# Changing a minibinder against a hydrogenase maturation protease

How can a small helical protein grip a surface where greasy side chains lie among charges and hydroxyl groups? This site on a Thermotogota hydrogenase maturation protease offers aromatic rings and leucines alongside lysines, glutamate, serines and threonines. A binder must cover the nonpolar parts without leaving buried polar groups unpartnered.

The target sequence is MLSNRISTFISTLMDKKVLFVGLGNPLRNDDNVGIFFLELLEELDLPSCWELIKCYRNPENYLCELLSSKSNIIVFIDSIQGTDQDISILSEEEIKDFSFSTHTFGISTIIKYLKSSKDVNFFLIGIKPEKLEVGSGLTQATRRRAIFLFREFERACKKAIG

The starting 75-residue binder is DERENREKIAQFLRYNPAQRAEVLQMLRRLLAQIEAHGGGKTPAERRVVESLEAILAAIEPIVAVDEAEEFRRNN

Here is the predicted structure of the unmutated complex.
């Protein structure tokens, strides 16, 4: 079940120092979904050991922040094509298999350098887009996928408090 | 394998010309940021920097040809 895989993954993060990195292009419809998702997360009462950075189109411009973070885990959030899954959770090894797009190529090269410099684990949460054309706003389908992921995080964060 | 990874990247860009310039600029920005941060000093970091520089060197001629063709098409 997709919900069970997502909730299981989130549970592994709850007692860790995590940096969430949102990628997106606000000028390209659903290509902004990673930014949209991080904006939803910003509204939760998150664990104090979690950090959020919105890198938009150019995560390489945030290399200093990525290197200086005290996080044990870095989770990229981005739109991802090439799968029939609404939400994908990719390990470092799986990201390499998807490195043949501009987005995942950029992520994989940054991971390669960061791994050479620090001991951190990496994941990518991919949200399936419907429309990647010039324009603003998410399609209804992609917005619902991002909100579904958000509800899993919201549930996990409430459970940790209660 | 680094050589295998470079060959995969070259193959991808051969068949996806629209992304060539974006990949080139991303690599240039990453290498510039590594230098500005004072990185690439350890052997492990240096190996990655050298790999990225090799990819960049392989891509630059391809993008230069594309840009010349685009200029002729637009003029």
């Amino acid at each position: 079940m997709l919900s069970n895989r997502i909730s299981t993954f989130i549970s592994t993060l709850m007692d860790k120092k995590v940096l969430f990195v949102g990628l997106g292009n606000p000028l390209r419809n659903d290509d902004n979904v990673g930014i949209f998702f991080l904006e939803l997360l910003e509204e939760l009462d998150l664990p104090s050991c979690w950090e959020l950075i919105k890198c938009y189109r150019n995560p390489e411009n945030y290399l200093c922040e990525l290197l200086s973070s005290k996080s044990n885990i870095i989770v990229f959030i981005d739109s991802i094509q090439g799968t029939d899954q609404d939400i994908s959770i990719l390990s470092e090894e799986e990201i390499k298999d998807f490195s043949f797009s501009t987005h995942t190529f950029g992520i994989s090269t940054i991971i390669k350098y960061l791994k050479s410099s620090k001991d951190v684990n990496f994941f990518l949460i991919g949200i399936k887009p419907e429309k990647l054309e010039v324009g603003s706003g998410l399609t209804q389908a992609t917005r619902r996928r991002a909100i579904f992921l958000f509800r899993e995080f919201e549930r996990a964060c409430k459970k940790a408090i209660g | 394998d680094e050589r295998e990874n470079r060959e995969k990247i070259a193959q991808f860009l051969r068949y996806n010309p629209a992304q060539r310039a974006e990949v080139l600029q991303m690599l240039r920005r990453l290498l510039a940021q590594i230098e500005a941060h004072g990185g690439g000093k350890t052997p492990a970091e240096r190996r990655v920097v050298e790999s990225l520089e090799a990819i960049l060197a392989a891509i630059e001629p391809i993008v230069a040809v594309d840009e010349a063709e685009e200029f002729r098409r637009n003029n």

All structures and shifts in binding here are computed, and none has been confirmed by measurement. Each variant is made from, and compared with, the current lead, which is initially the starting binder.

1. Is the R29K variant expected to keep, gain or lose binding? It is likely to keep it. Lysine still lies against target E60 but drops arginine's salt bridge, which suggests that this charge pair adds little. The change is not kept.

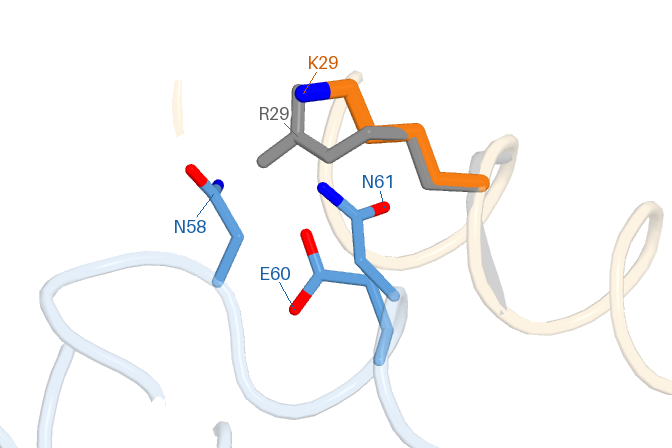
R29K near target N58, E60 and N61, with old side chains gray, new ones orange and target residues blue. Each close-up shows one of several predicted models, with close polar atoms joined by dashes; the text goes by what most predictions agree on, which may be fewer bonds.

2. Weaker or stronger: the binder with D1S/N5D? Stronger, by prediction. Position 1 has no steady contact before or after. Position 5, previously out of contact, now brushes target K96 and K112. A negative charge near these lysines plausibly helps, though neither change is tested alone. This becomes the current lead.

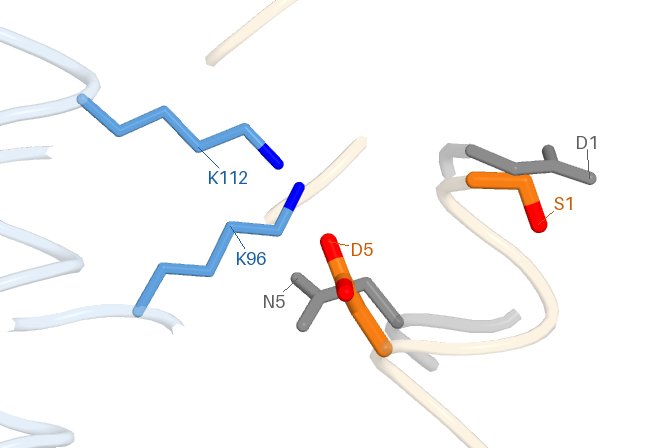
D1S/N5D with target K96 and K112.

3. What does Y15F do to affinity for the target? Predicted affinity increases. The loop tyrosine had no steady contact, whereas phenylalanine nestles against target F100, S101, T102 and F105. Without a hydroxyl, the ring is probably easier to bury. The pose shifts: binder E4 gains a salt bridge to target K96, while binder I9 leaves target F100 and F105. The change is carried forward.

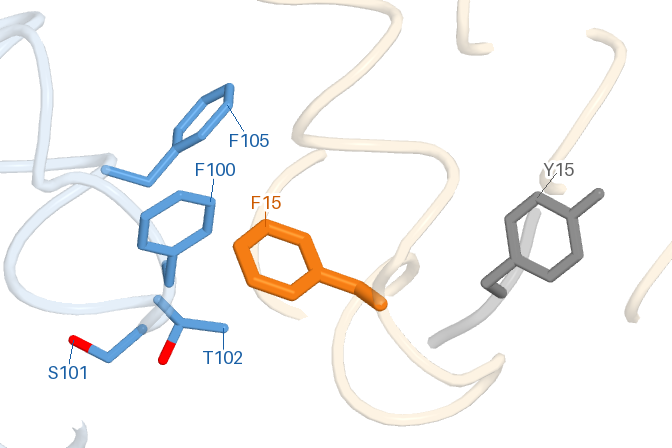
Y15F with target F100, S101, T102 and F105, the old binder laid onto the new pose.

4. Would L24A/Q33A/V48A keep, gain or lose binding? A gain is expected. Position 24 stays out of contact, position 33 trades target L63 for E60, and A48 meets target K112 and Y113 as valine did. Binder E4 adds a salt bridge to target K112. Smaller side chains may let the helices settle closer, but the credit cannot be divided. All three changes join the current lead.

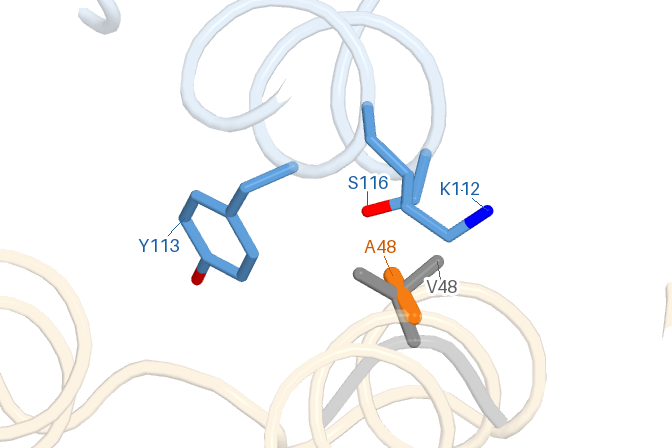
V48A with target K112, Y113 and S116.

5. Is the binder weaker or stronger with E45A? Neither, in the prediction. Glutamate in helix 3 rests against target Y113, S116 and S117 and hydrogen-bonds to S117; alanine only grazes them. That bond therefore seems dispensable. The current lead stands.

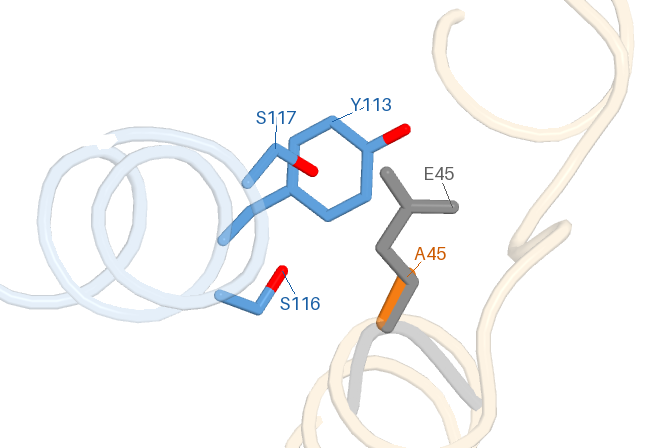
E45A with target Y113, S116 and S117.

6. How does L30Q affect affinity? No discernible effect is predicted. Glutamine keeps leucine's contacts with target T109 and I110 and adds hydrogen bonds to T109 and the G106 backbone. These may just repay the cost of stripping water from an amide. Leucine stays.

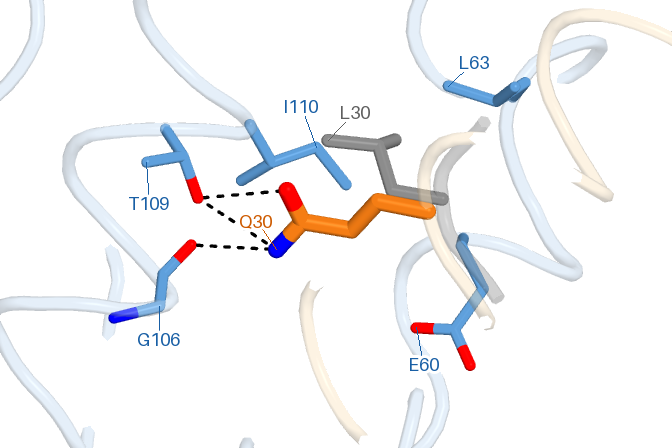
L30Q with target E60, L63, G106, T109 and I110.

7. Should E45Q keep, gain or lose binding? It is expected to keep it. Glutamine retains the contact with target Y113 and the hydrogen bond to S117. As with alanine, removing the charge appears to cost little. The change is set aside.

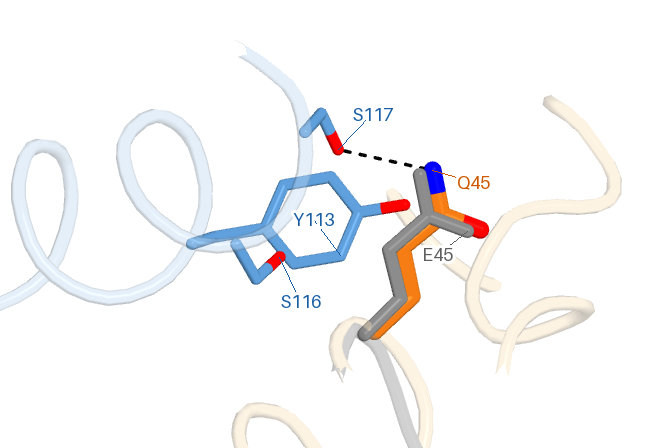
E45Q with target Y113, S116 and S117.

8. Weaker or stronger with G39L/E45L/A48R? The prediction is weaker. Glycine only skimmed target Y113, while L39 bonds to it through the backbone and reaches target L63, C64 and L67. However, L45 loses the hydrogen bond to target S117, and R48 puts a positive charge beside target K112. Repulsion is a plausible cause, though not an isolated one. The variant is dropped.

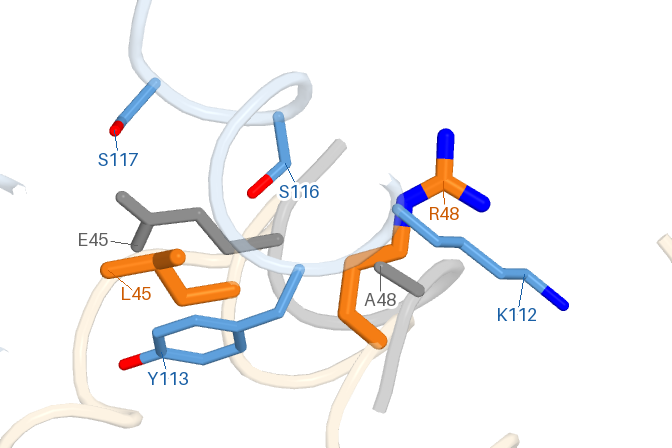
E45L/A48R with target K112, Y113, S116 and S117.

9. What effect does Q11E have on affinity? Computed affinity is about the same. Glutamate stays against target S99 and gains F105, but lacks the amide hydrogen to maintain glutamine's bond to the target K96 backbone. The exchange appears even, and glutamine remains.

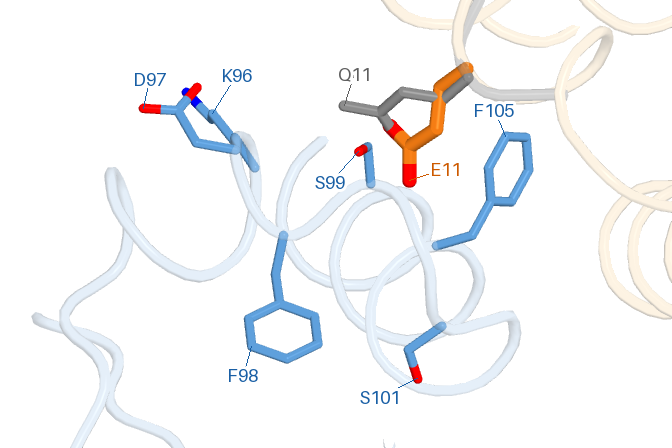
Q11E with target K96, D97, F98, S99, S101 and F105.

10. Is A44V/A48L expected to keep, gain or lose binding? It is likely to lose a great deal. The larger side chains meet the same target residues as the alanines: S116 for position 44, K112 and Y113 for position 48. Binder E4 loses its salt bridges to target K96 and K112. Extra bulk on helix 3 may push the binder out of position. Both alanines stay.

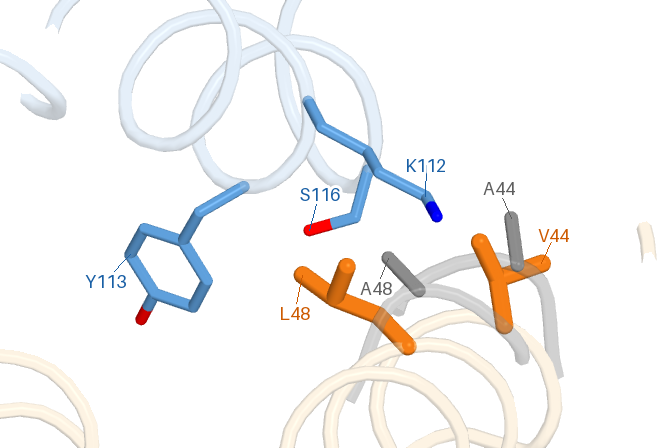
A44V/A48L with target K112, Y113 and S116.

11. Does E45I/V49A make the binder weaker or stronger? Much weaker, by prediction. I45 only grazes target S116 and S117, and A49 gives up valine's contact with target Y113. Binder G40 also loses its backbone hydrogen bond to that tyrosine. Since E45A is tolerated, the cause may be the smaller residue at 49, branching at 45, or both. Neither change is kept.

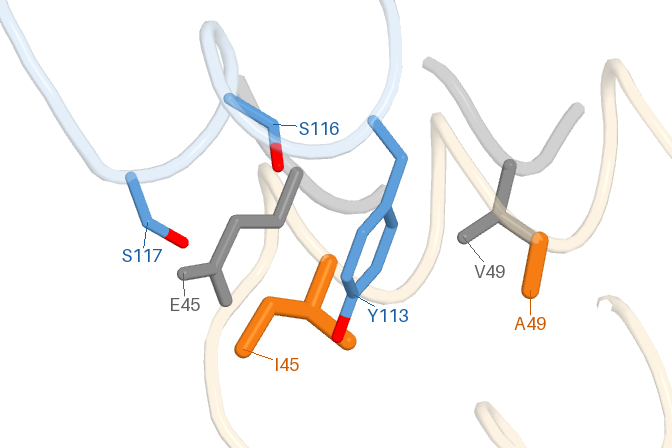
E45I/V49A with target Y113, S116 and S117.

12. How does affinity respond to S1Q? No clear shift is predicted. Both residues merely brush target K112, and a probably mobile chain end offers little grip. The current lead is unchanged.

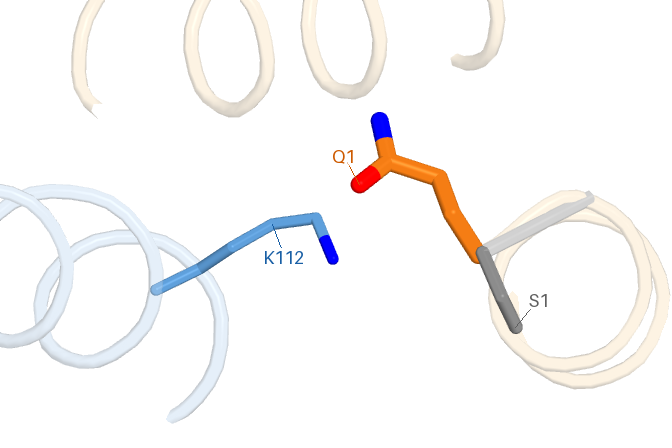
S1Q with target K112.

13. Will E22Y/E45Y/L52V keep, gain or lose binding? A large loss is predicted. Y22 swaps glutamate's hydrogen bond to target T102 for one to the target R57 backbone. Y45 keeps target Y113 but loses S116 and S117. V52 hardly reaches target T109, whereas leucine lay against both T109 and K112. A poorer fit along helix 3 could explain this, though no change is isolated. The variant is discarded.

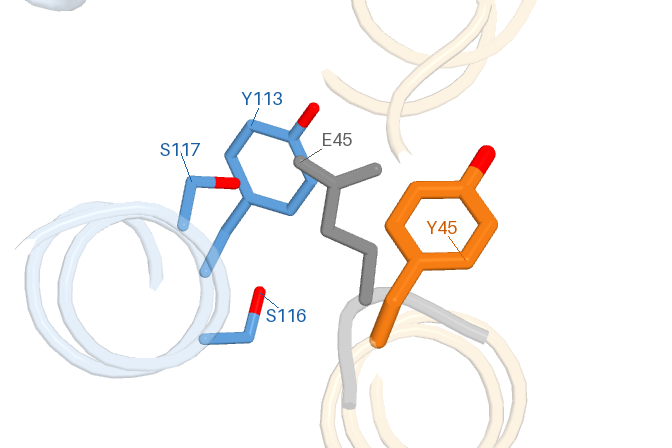
E45Y with target Y113, S116 and S117.

14. Weaker or stronger: the binder with E22W/M26Q? Neither is predicted. Tryptophan stays against target T102 without glutamate's hydrogen bond, and position 26 trades faint contacts with target T102 and G106 for faint ones with R57 and E60. This part of helix 2 seems permissive. The current lead stands.

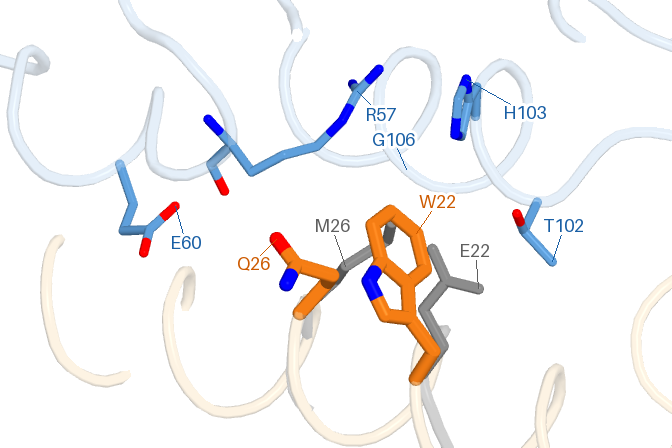
E22W/M26Q with target R57, E60, T102, H103 and G106.

15. What does M26H do to affinity? Modelled affinity hardly moves. Where methionine made only glancing contact, histidine meets target G106 and I110 and hydrogen-bonds to T109 and the G106 backbone. As with L30Q, the new bonds may only replace those made with water. Methionine stays.

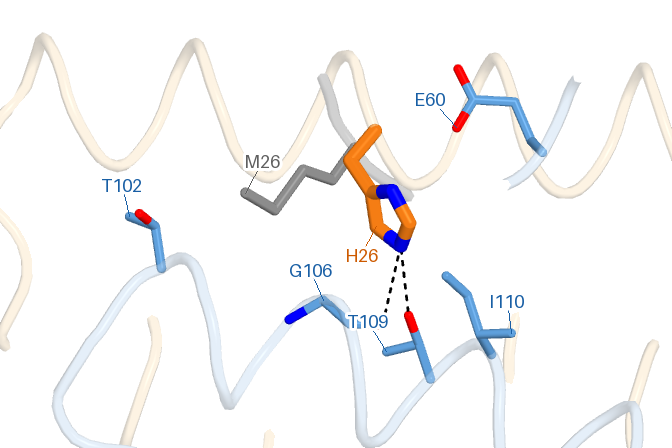
M26H with target E60, T102, G106, T109 and I110.

16. Is L30T/A33D likely to keep, gain or lose binding? It is expected to lose binding. Threonine holds target I110 but loses T109, which both leucine and glutamine reach. D33 adds target L63 but brings a negative charge against target E60, where alanine was neutral. Short reach, repulsion or both may be responsible. The variant is not adopted.

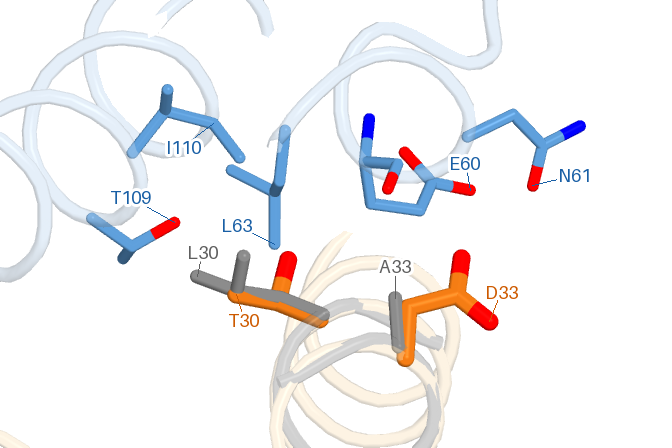
L30T/A33D with target E60, N61, L63, T109 and I110.

17. Is the binder weaker or stronger with V23L? Neither, as computed. Leucine meets target T102 and F105 just as valine does. Binder F12 gains target F105 while binder E22 loses target T102, so the differences may cancel. Valine is retained.

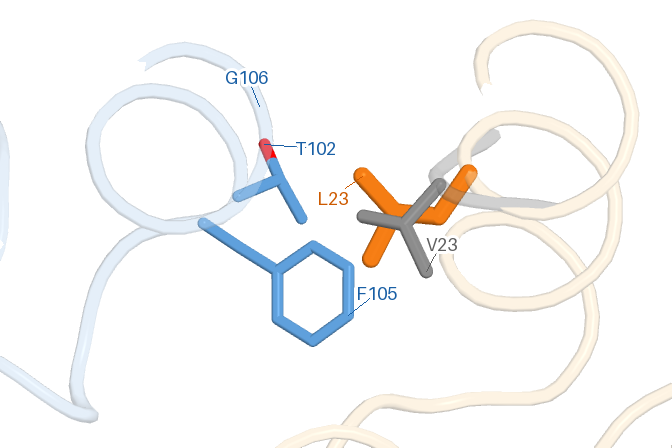
V23L with target T102, F105 and G106.

The best design overall is variant 4, which carries D1S/N5D/Y15F/L24A/Q33A/V48A. It is predicted to bind far better than the starting binder, and its interface is modelled with confidence.

Its sequence is SEREDREKIAQFLRFNPAQRAEVAQMLRRLLAAIEAHGGGKTPAERRAVESLEAILAAIEPIVAVDEAEEFRRNN

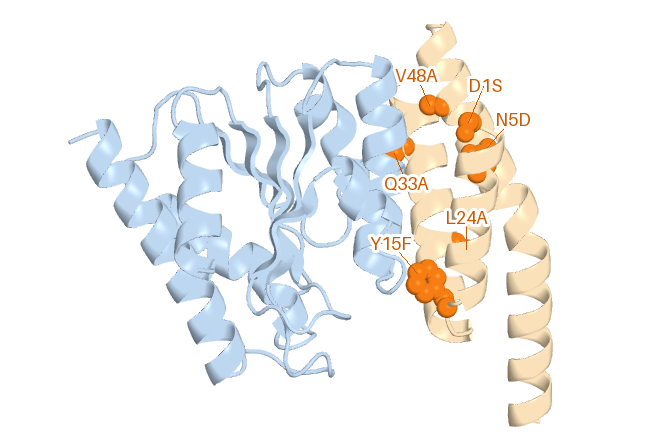
The final complex, with the target pale blue, the binder pale orange and side chains that differ from the start as orange spheres.

What does this target want from a binder? The predictions favor phenylalanine at binder position 15, the only gain traced to a single change, with an aliphatic residue at 23 sharing target T102 and F105. They favor acidic residues at 4 and 5 near target K96 and K112, and a side chain at 30 long enough to reach target T109 and I110. On helix 3, they favor alanines at 44 and 48, with V49 against target Y113 and L52 against target T109 and K112. Position 45 accepts glutamate, glutamine or alanine, and extra hydrogen bonds from 26 or 30 bring no predicted gain.

The features to avoid are inferred from combined changes, so each is less certain. The predictions disfavor bulk at 44 and 48, large hydrophobic residues at 45, shorter side chains at 30, 49 or 52, and like charges facing target K112 or E60.